Student: The target is a HEPN domain-containing protein.

Target sequence: MLVRQWISRAENDLLHVRNTLAAQEIPWDTICFHSQQAAEKYLKAVLVFYAQPVPRTHDLEHLLGMVGQWIPQIQAQREALRWLTTFAVASRYPVETVEVADEPQGRRSLDIAQAIRRDCRAYLMELEPTLFDQSTAPPASCPSSSA

Starting minibinder: SKKNAADIINARLRRDSKIILHVLYAAIVAAEQDPEAELTEEELIKDAEHLLIRLKEQYGIKDDSPKGKIVQALYDAFAADPEAFYEATKGLLQ

Predicted complex (target, then binder):
Amino acid sequence: MLVRQWISRAENDLLHVRNTLAAQEIPWDTICFHSQQAAEKYLKAVLVFYAQPVPRTHDLEHLLGMVGQWIPQIQAQREALRWLTTFAVASRYPVETVEVADEPQGRRSLDIAQAIRRDCRAYLMELEPTLFDQSTAPPASCPSSSA
Amino acid sequence: SKKNAADIINARLRRDSKIILHVLYAAIVAAEQDPEAELTEEELIKDAEHLLIRLKEQYGIKDDSPKGKIVQALYDAFAADPEAFYEATKGLLQ
């Protein structure tokens, strides 16, 4: 399923972060980048779940505007997501006058990504638990009633 | 004996603006150097805004400050027409 693919790719970004944090020398800009990517992919997973177009964008504030009505608590993260977006852009545009990310920025980036992950997973789990249980291959829907 | 105070003030203002211009121009150059990019002009303009967020954080520039208003004014002019902005301002970097 496409939703599961977006979630799996987001989890791969967070795996990159965990492995990078275990390194002797930590490239904090890499931590920021993959944290932004994980948040982006989780927001896109929600769009796919609702059969919405998935824009080609790294702008997390824009994606929040599209999904925030379904997950209202995530709207409190608007400024944080605008800030986190800058690290995907900075990774693409290595401008000498803009400094490379430091440890506080890397840790904040990961905290934001994990907050987005928690809210998106909790929301999707409530609506479609089978997205997170691939070993049992259950039916698509169907509590109760007639089936 | 008299220095041209206006020239000294103008040189100072140009120096403050040059860092902002450097960021805005780098967004154009980087987009041109990435052949896999499918960036529209609109997306490039948004990327430049995000780079300026990084710059403002780095220098402690608050949006309501005089420098923050200068950043916003330059960004607005860039966003209206990046090529015209470049042509009008390139002499400030040379």

Tutor: Every structure and binding effect here is computed, not measured.

Student: Should I expect the first candidate, with binder changes I19->E and A77->E, to boost binding?

Tutor: Yes, a boost is predicted. In helix 1, I19 has no lasting target contact, while E19 grazes the target's T97. Position 77, in helix 3, stays out of contact, and binder A27 loses its contact with target Y93. These contacts don't explain the gain, but both changes enter the working design.

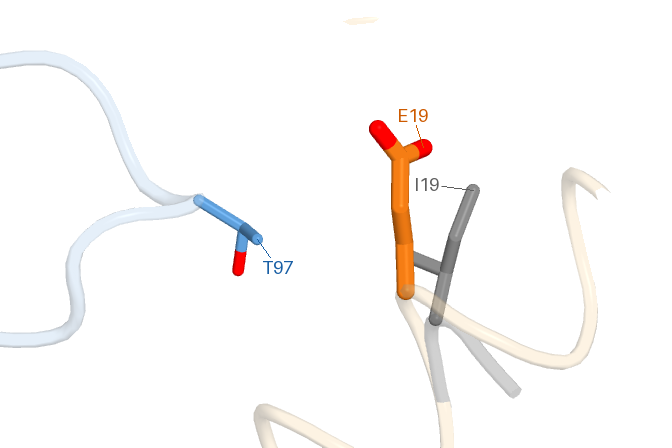
I19->E near target T97, with the old side chain gray, the new one orange and target residues blue. These views use one predicted model apiece and draw its polar contacts as dashes; the text counts only contacts that most of the models share.

Student: Is the L39->E candidate worse at binding than the working design?

Tutor: No, it's predicted to be better, and it is carried forward. The loop leucine only brushes target Y93, whereas glutamate forms a salt bridge with target R92. Trading an underused hydrophobic side chain for a complementary charge probably explains the gain. Binder E19 and A27 also settle against target T97 and Y93, respectively.

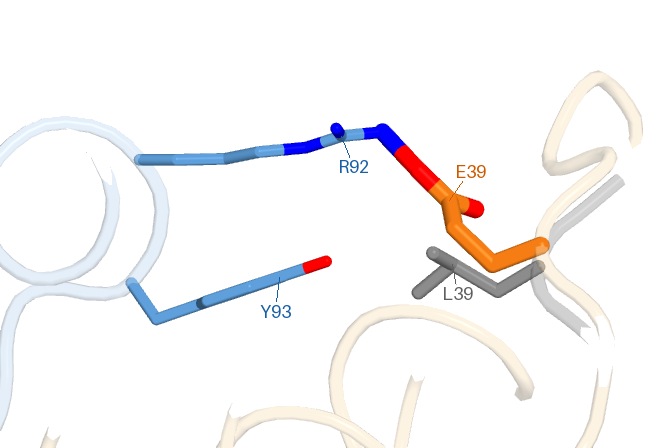
L39->E beside target R92 and Y93.

Student: Quick sanity check on D47->N with L55->Q: gain, loss, or wash?

Tutor: A large predicted loss. In helix 2, D47 rests against target V89 and Y93 and hydrogen-bonds to that tyrosine, while L55 skims target T97 and V98. The candidate cannot be placed reliably on the target. Removing aspartate's charge may matter, but so may making position 55 polar.

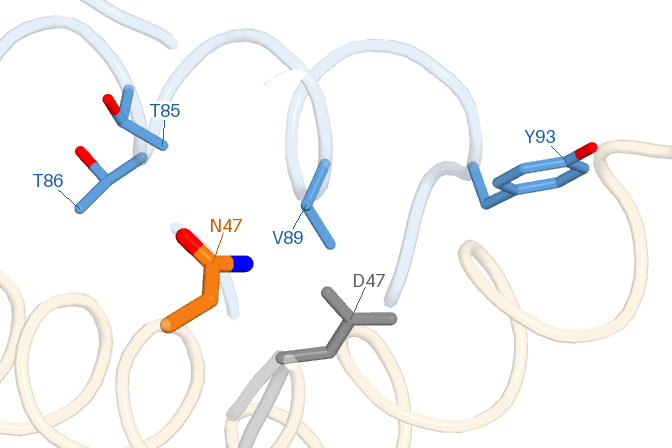
D47->N with target T85, T86, V89 and Y93.

Student: Does binding rise after D47->Y and E57->I?

Tutor: No, it's expected to fall sharply, and no dependable binding arrangement emerges. Tyrosine may be too bulky for D47's place against target V89 and Y93. Further along helix 2, isoleucine's side chain cannot reproduce E57's hydrogen bond to target W83. Either change could be responsible.

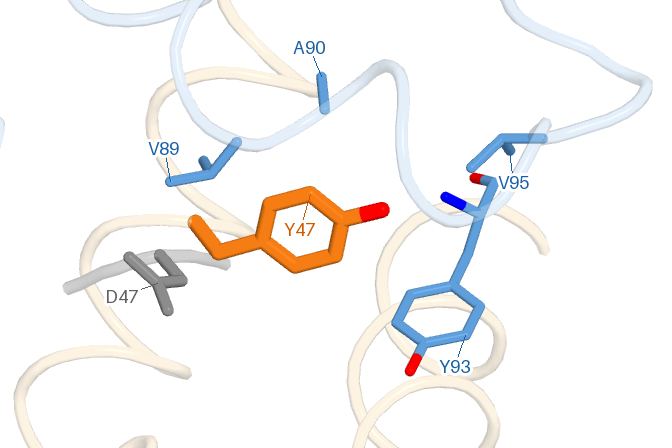
D47->Y with target V89, A90, Y93 and V95.

Student: Should I expect a boost from K2->N and D16->A?

Tutor: No, expect essentially no change. Neither position 2, in a loop, nor position 16, in helix 1, holds a steady target contact before or after. Binder Q58 slips away from target V98 at no evident cost, and the working design stays as it is.

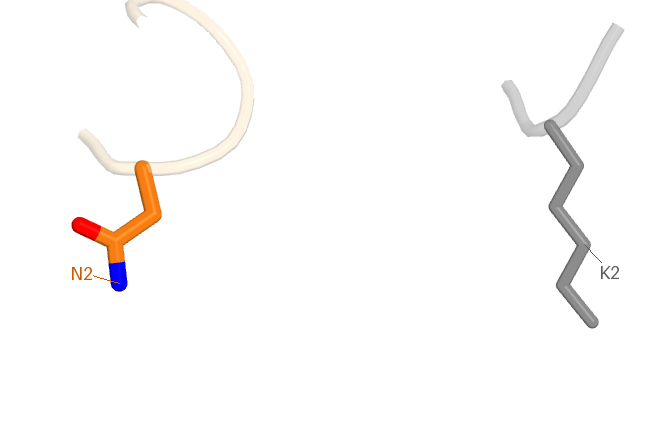
K2->N, with the old binder overlaid on the new pose and no target residue near enough to draw.

Student: Is the candidate with A26->T and L55->A worse at binding?

Tutor: Yes, far worse in the prediction. In helix 1, A26 only grazes target V95, while threonine presses against both Y93 and V95. Shortening binder L55 leaves just a faint touch on target V98. Binder Y59 gains a hydrogen bond to target T97's backbone, but binder E38 loses its salt bridge to target R56, and binder A27 and E57 lose their packing against target Y93 and W83. The branched threonine, the shortened leucine or both may shift how the binder sits.

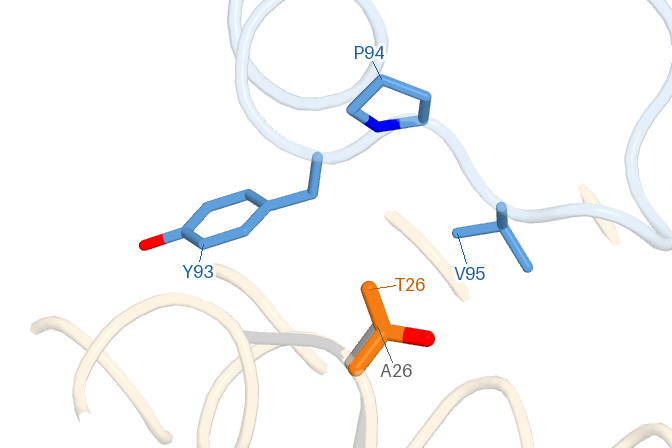
A26->T beside target Y93, P94 and V95.

Student: L51->Y with R54->M: gain, loss, or wash?

Tutor: A large computed loss, leaving the binder's placement uncertain. Both positions lie in helix 2, where L51 nestles against target V89 and A90, and R54 lies along target T86, F87 and V98. Tyrosine may crowd a patch that suits leucine, while methionine gives up arginine's charge and some of its reach.

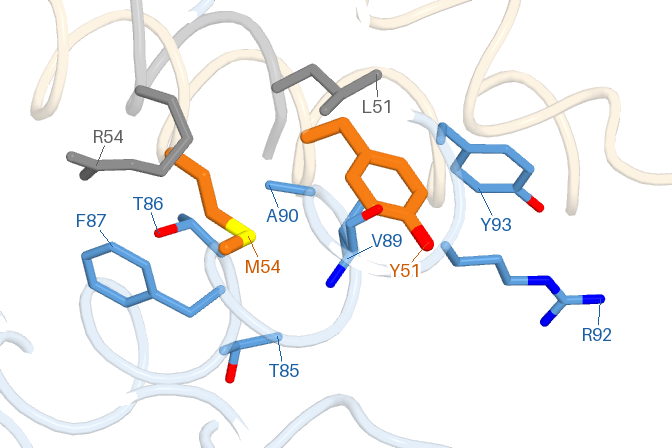
R54->M and L51->Y overlaid on the earlier pose, near target T86, F87, V89 and A90.

Student: Tell me whether binding rises after L44->K and H50->L.

Tutor: No, predicted binding falls steeply. In helix 2, L44's light touch on target Y93 disappears with lysine. H50 lies against target T85, T86 and V89, while leucine keeps T86 and V89 but misses T85. Histidine's flat, polar ring may suit this threonine-lined surface better, though the new lysine could also be at fault.

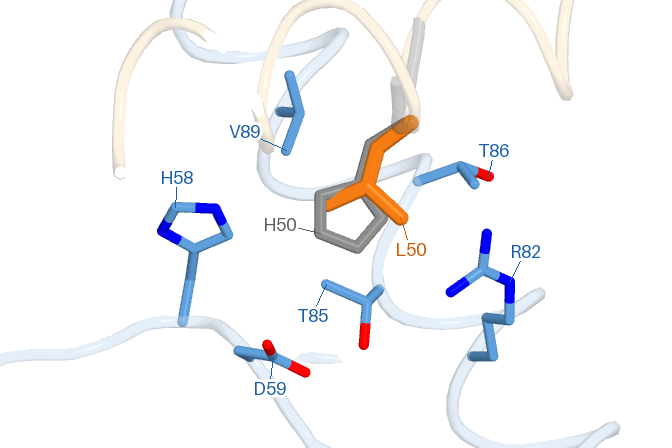
H50->L among target residues including T85, T86 and V89.

Student: Should I expect H22->M and I53->S to help binding?

Tutor: No, expect a large decline, with no trustworthy bound structure. H22, in helix 1, only brushes target V95, whereas I53, in helix 2, sits against target R82 and T86. Small, polar serine probably gives up that packing, but its effect cannot be separated from the methionine's.

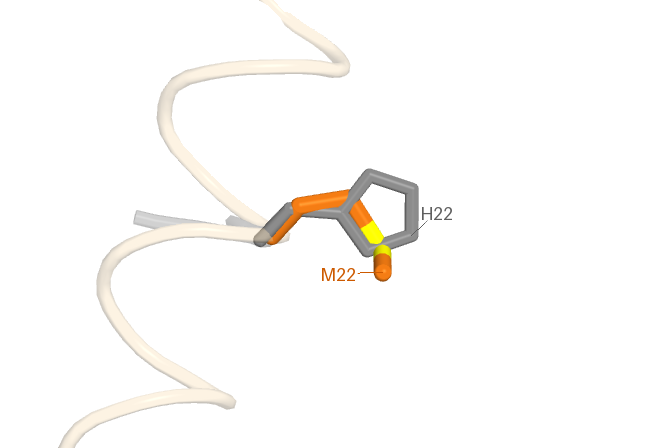
H22->M overlaid on the earlier pose, with no target residue close enough to show.

Student: Is K2->N alone worse than the working design?

Tutor: No, their predicted binding is comparable. Neither lysine nor asparagine engages the target steadily from this loop position, which fits the flat result. The change is not kept.

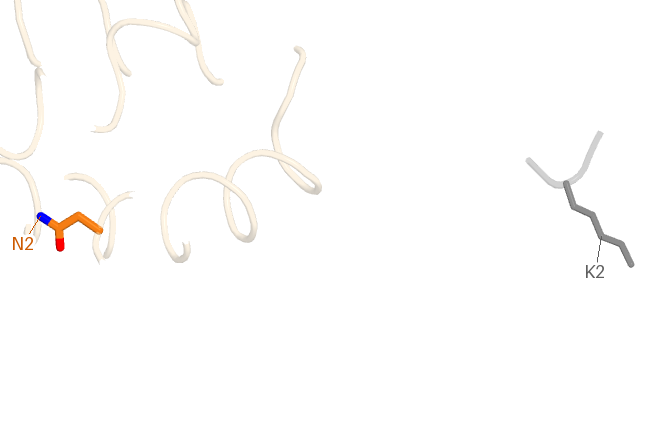
K2->N, with the old binder superimposed on the new pose and no target residue within drawing range.

Student: Quick check on E49->L and H50->D: gain, loss, or wash?

Tutor: A heavy loss is predicted, and the candidate finds no convincing position on the target. In helix 2, leucine cannot maintain E49's salt bridge with target R82. Next door, aspartate puts a short, charged group where histidine covers target T85, T86 and V89. Both changes plausibly hurt.

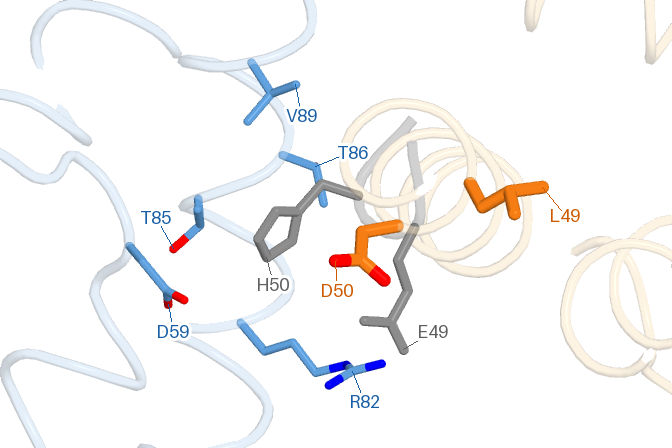
H50->D and E49->L overlaid on the earlier pose, near target R82, T85, T86 and V89.

Student: Does binding rise after S1->N?

Tutor: No, it's predicted to stay about flat. At the tip of the binder's opening loop, neither side chain makes a lasting target contact in this comparison. The working design keeps serine.

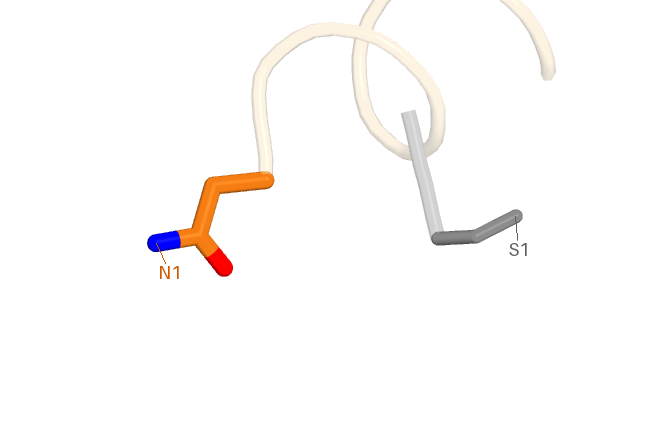
S1->N, with the old binder overlaid on the new pose and no target residue near enough to draw.

Student: Should I expect I9->S and L24->I to boost binding?

Tutor: Yes, the prediction is a gain, and both join the working design. Loop position 9 stays out of contact. In helix 1, L24 has no steady target partner, but isoleucine, branching closer to the backbone, meets target Y93.

Elsewhere, binder K3 gains a salt bridge with target E99, and binder D16 and I20 settle against target T97 and V98. Binder E19 and A30 lose their packing against target T97 and Y93, and binder D47 loses its hydrogen bond to Y93. The gain may reflect this broader reseating, so neither change gets sole credit.

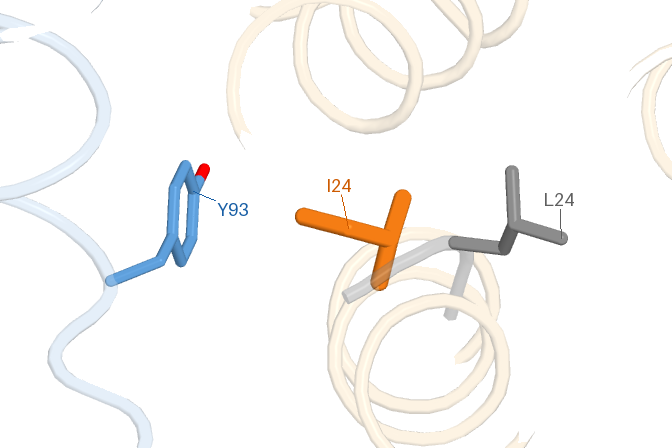
L24->I beside target Y93, with the old binder overlaid on the new pose.

Student: Is the candidate with H50->K and E57->L worse than the working design?

Tutor: Yes, its modelled binding is much worse. K50 forms a salt bridge with target D59 and keeps T85 and V89, but loses T86. L57 leans on target F87, giving up glutamate's packing and hydrogen bond with W83. Binder E39 also loses its salt bridge to target R92, and binder I20 and A27 lose their packing. Gains elsewhere, including binder D47's restored hydrogen bond to target Y93, apparently cannot compensate.

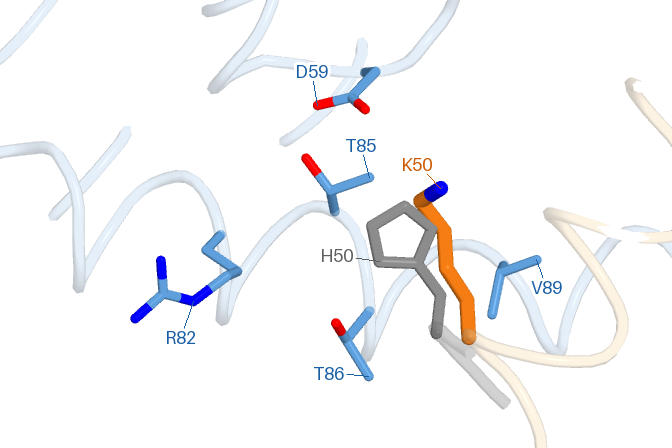
H50->K with target D59, R82, T85, T86 and V89.

Student: And E39->M with D47->E: gain, loss, or wash?

Tutor: A large predicted loss, with no reliable model of the complex. Methionine cannot form E39's salt bridge with target R92. Binder D47 now hydrogen-bonds to target H58 while resting against V89 and Y93. Glutamate preserves its charge, but may be too long for that fit.

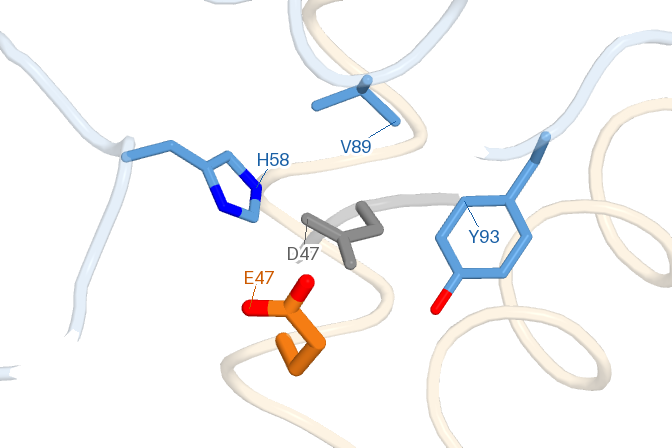
D47->E overlaid on the earlier pose, with target H58, V89 and Y93.

Student: Which design comes out best overall?

Tutor: The one carrying I9->S, I19->E, L24->I, L39->E and A77->E. It is predicted to bind far better than the starting design, with a confidently modelled interface.

Its sequence: SKKNAADISNARLRRDSKEILHVIYAAIVAAEQDPEAEETEEELIKDAEHLLIRLKEQYGIKDDSPKGKIVQALYDEFAADPEAFYEATKGLLQ

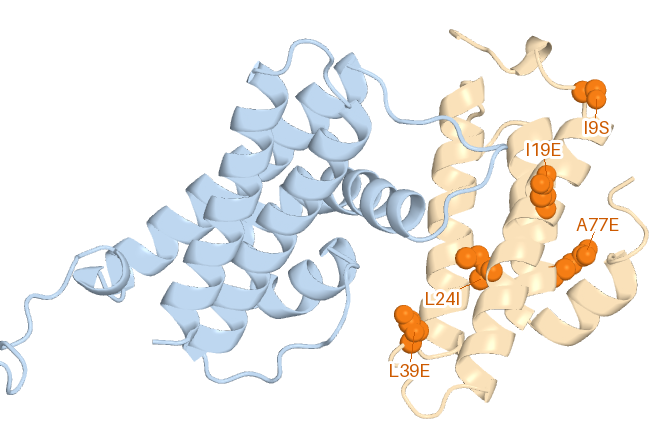
The final complex, with the target pale blue, the binder pale orange and side chains that differ from the start as orange spheres.

Student: So what does this target want from a binder?

Tutor: The predictions favor helix 2 as the core of the interface. That means a short aspartate at 47, histidine at 50, aliphatic side chains at 51 and 53, and a long arginine at 54, together covering the target surface around T86, V89 and Y93. Helix 1 adds hydrophobic packing, with I24 and A27 against target Y93, V23 against V95, and I20 against V98.

Around that core, they favor complementary charges. Binder glutamates 38, 39 and 49 pair with target R56, R92 and R82, respectively, and binder K3 pairs with target E99. L39->E is the only gain traced to a single change. Binder E57 adds a hydrogen bond to target W83, and binder Q58 bonds to the target backbone at T97 and E99.

They argue against disturbing helix 2. Every candidate altering it fares far worse, including all those replacing D47, H50, L55 or E57, although paired changes leave individual blame uncertain. Above all, they disfavor gaining a new contact at the cost of established packing and salt bridges.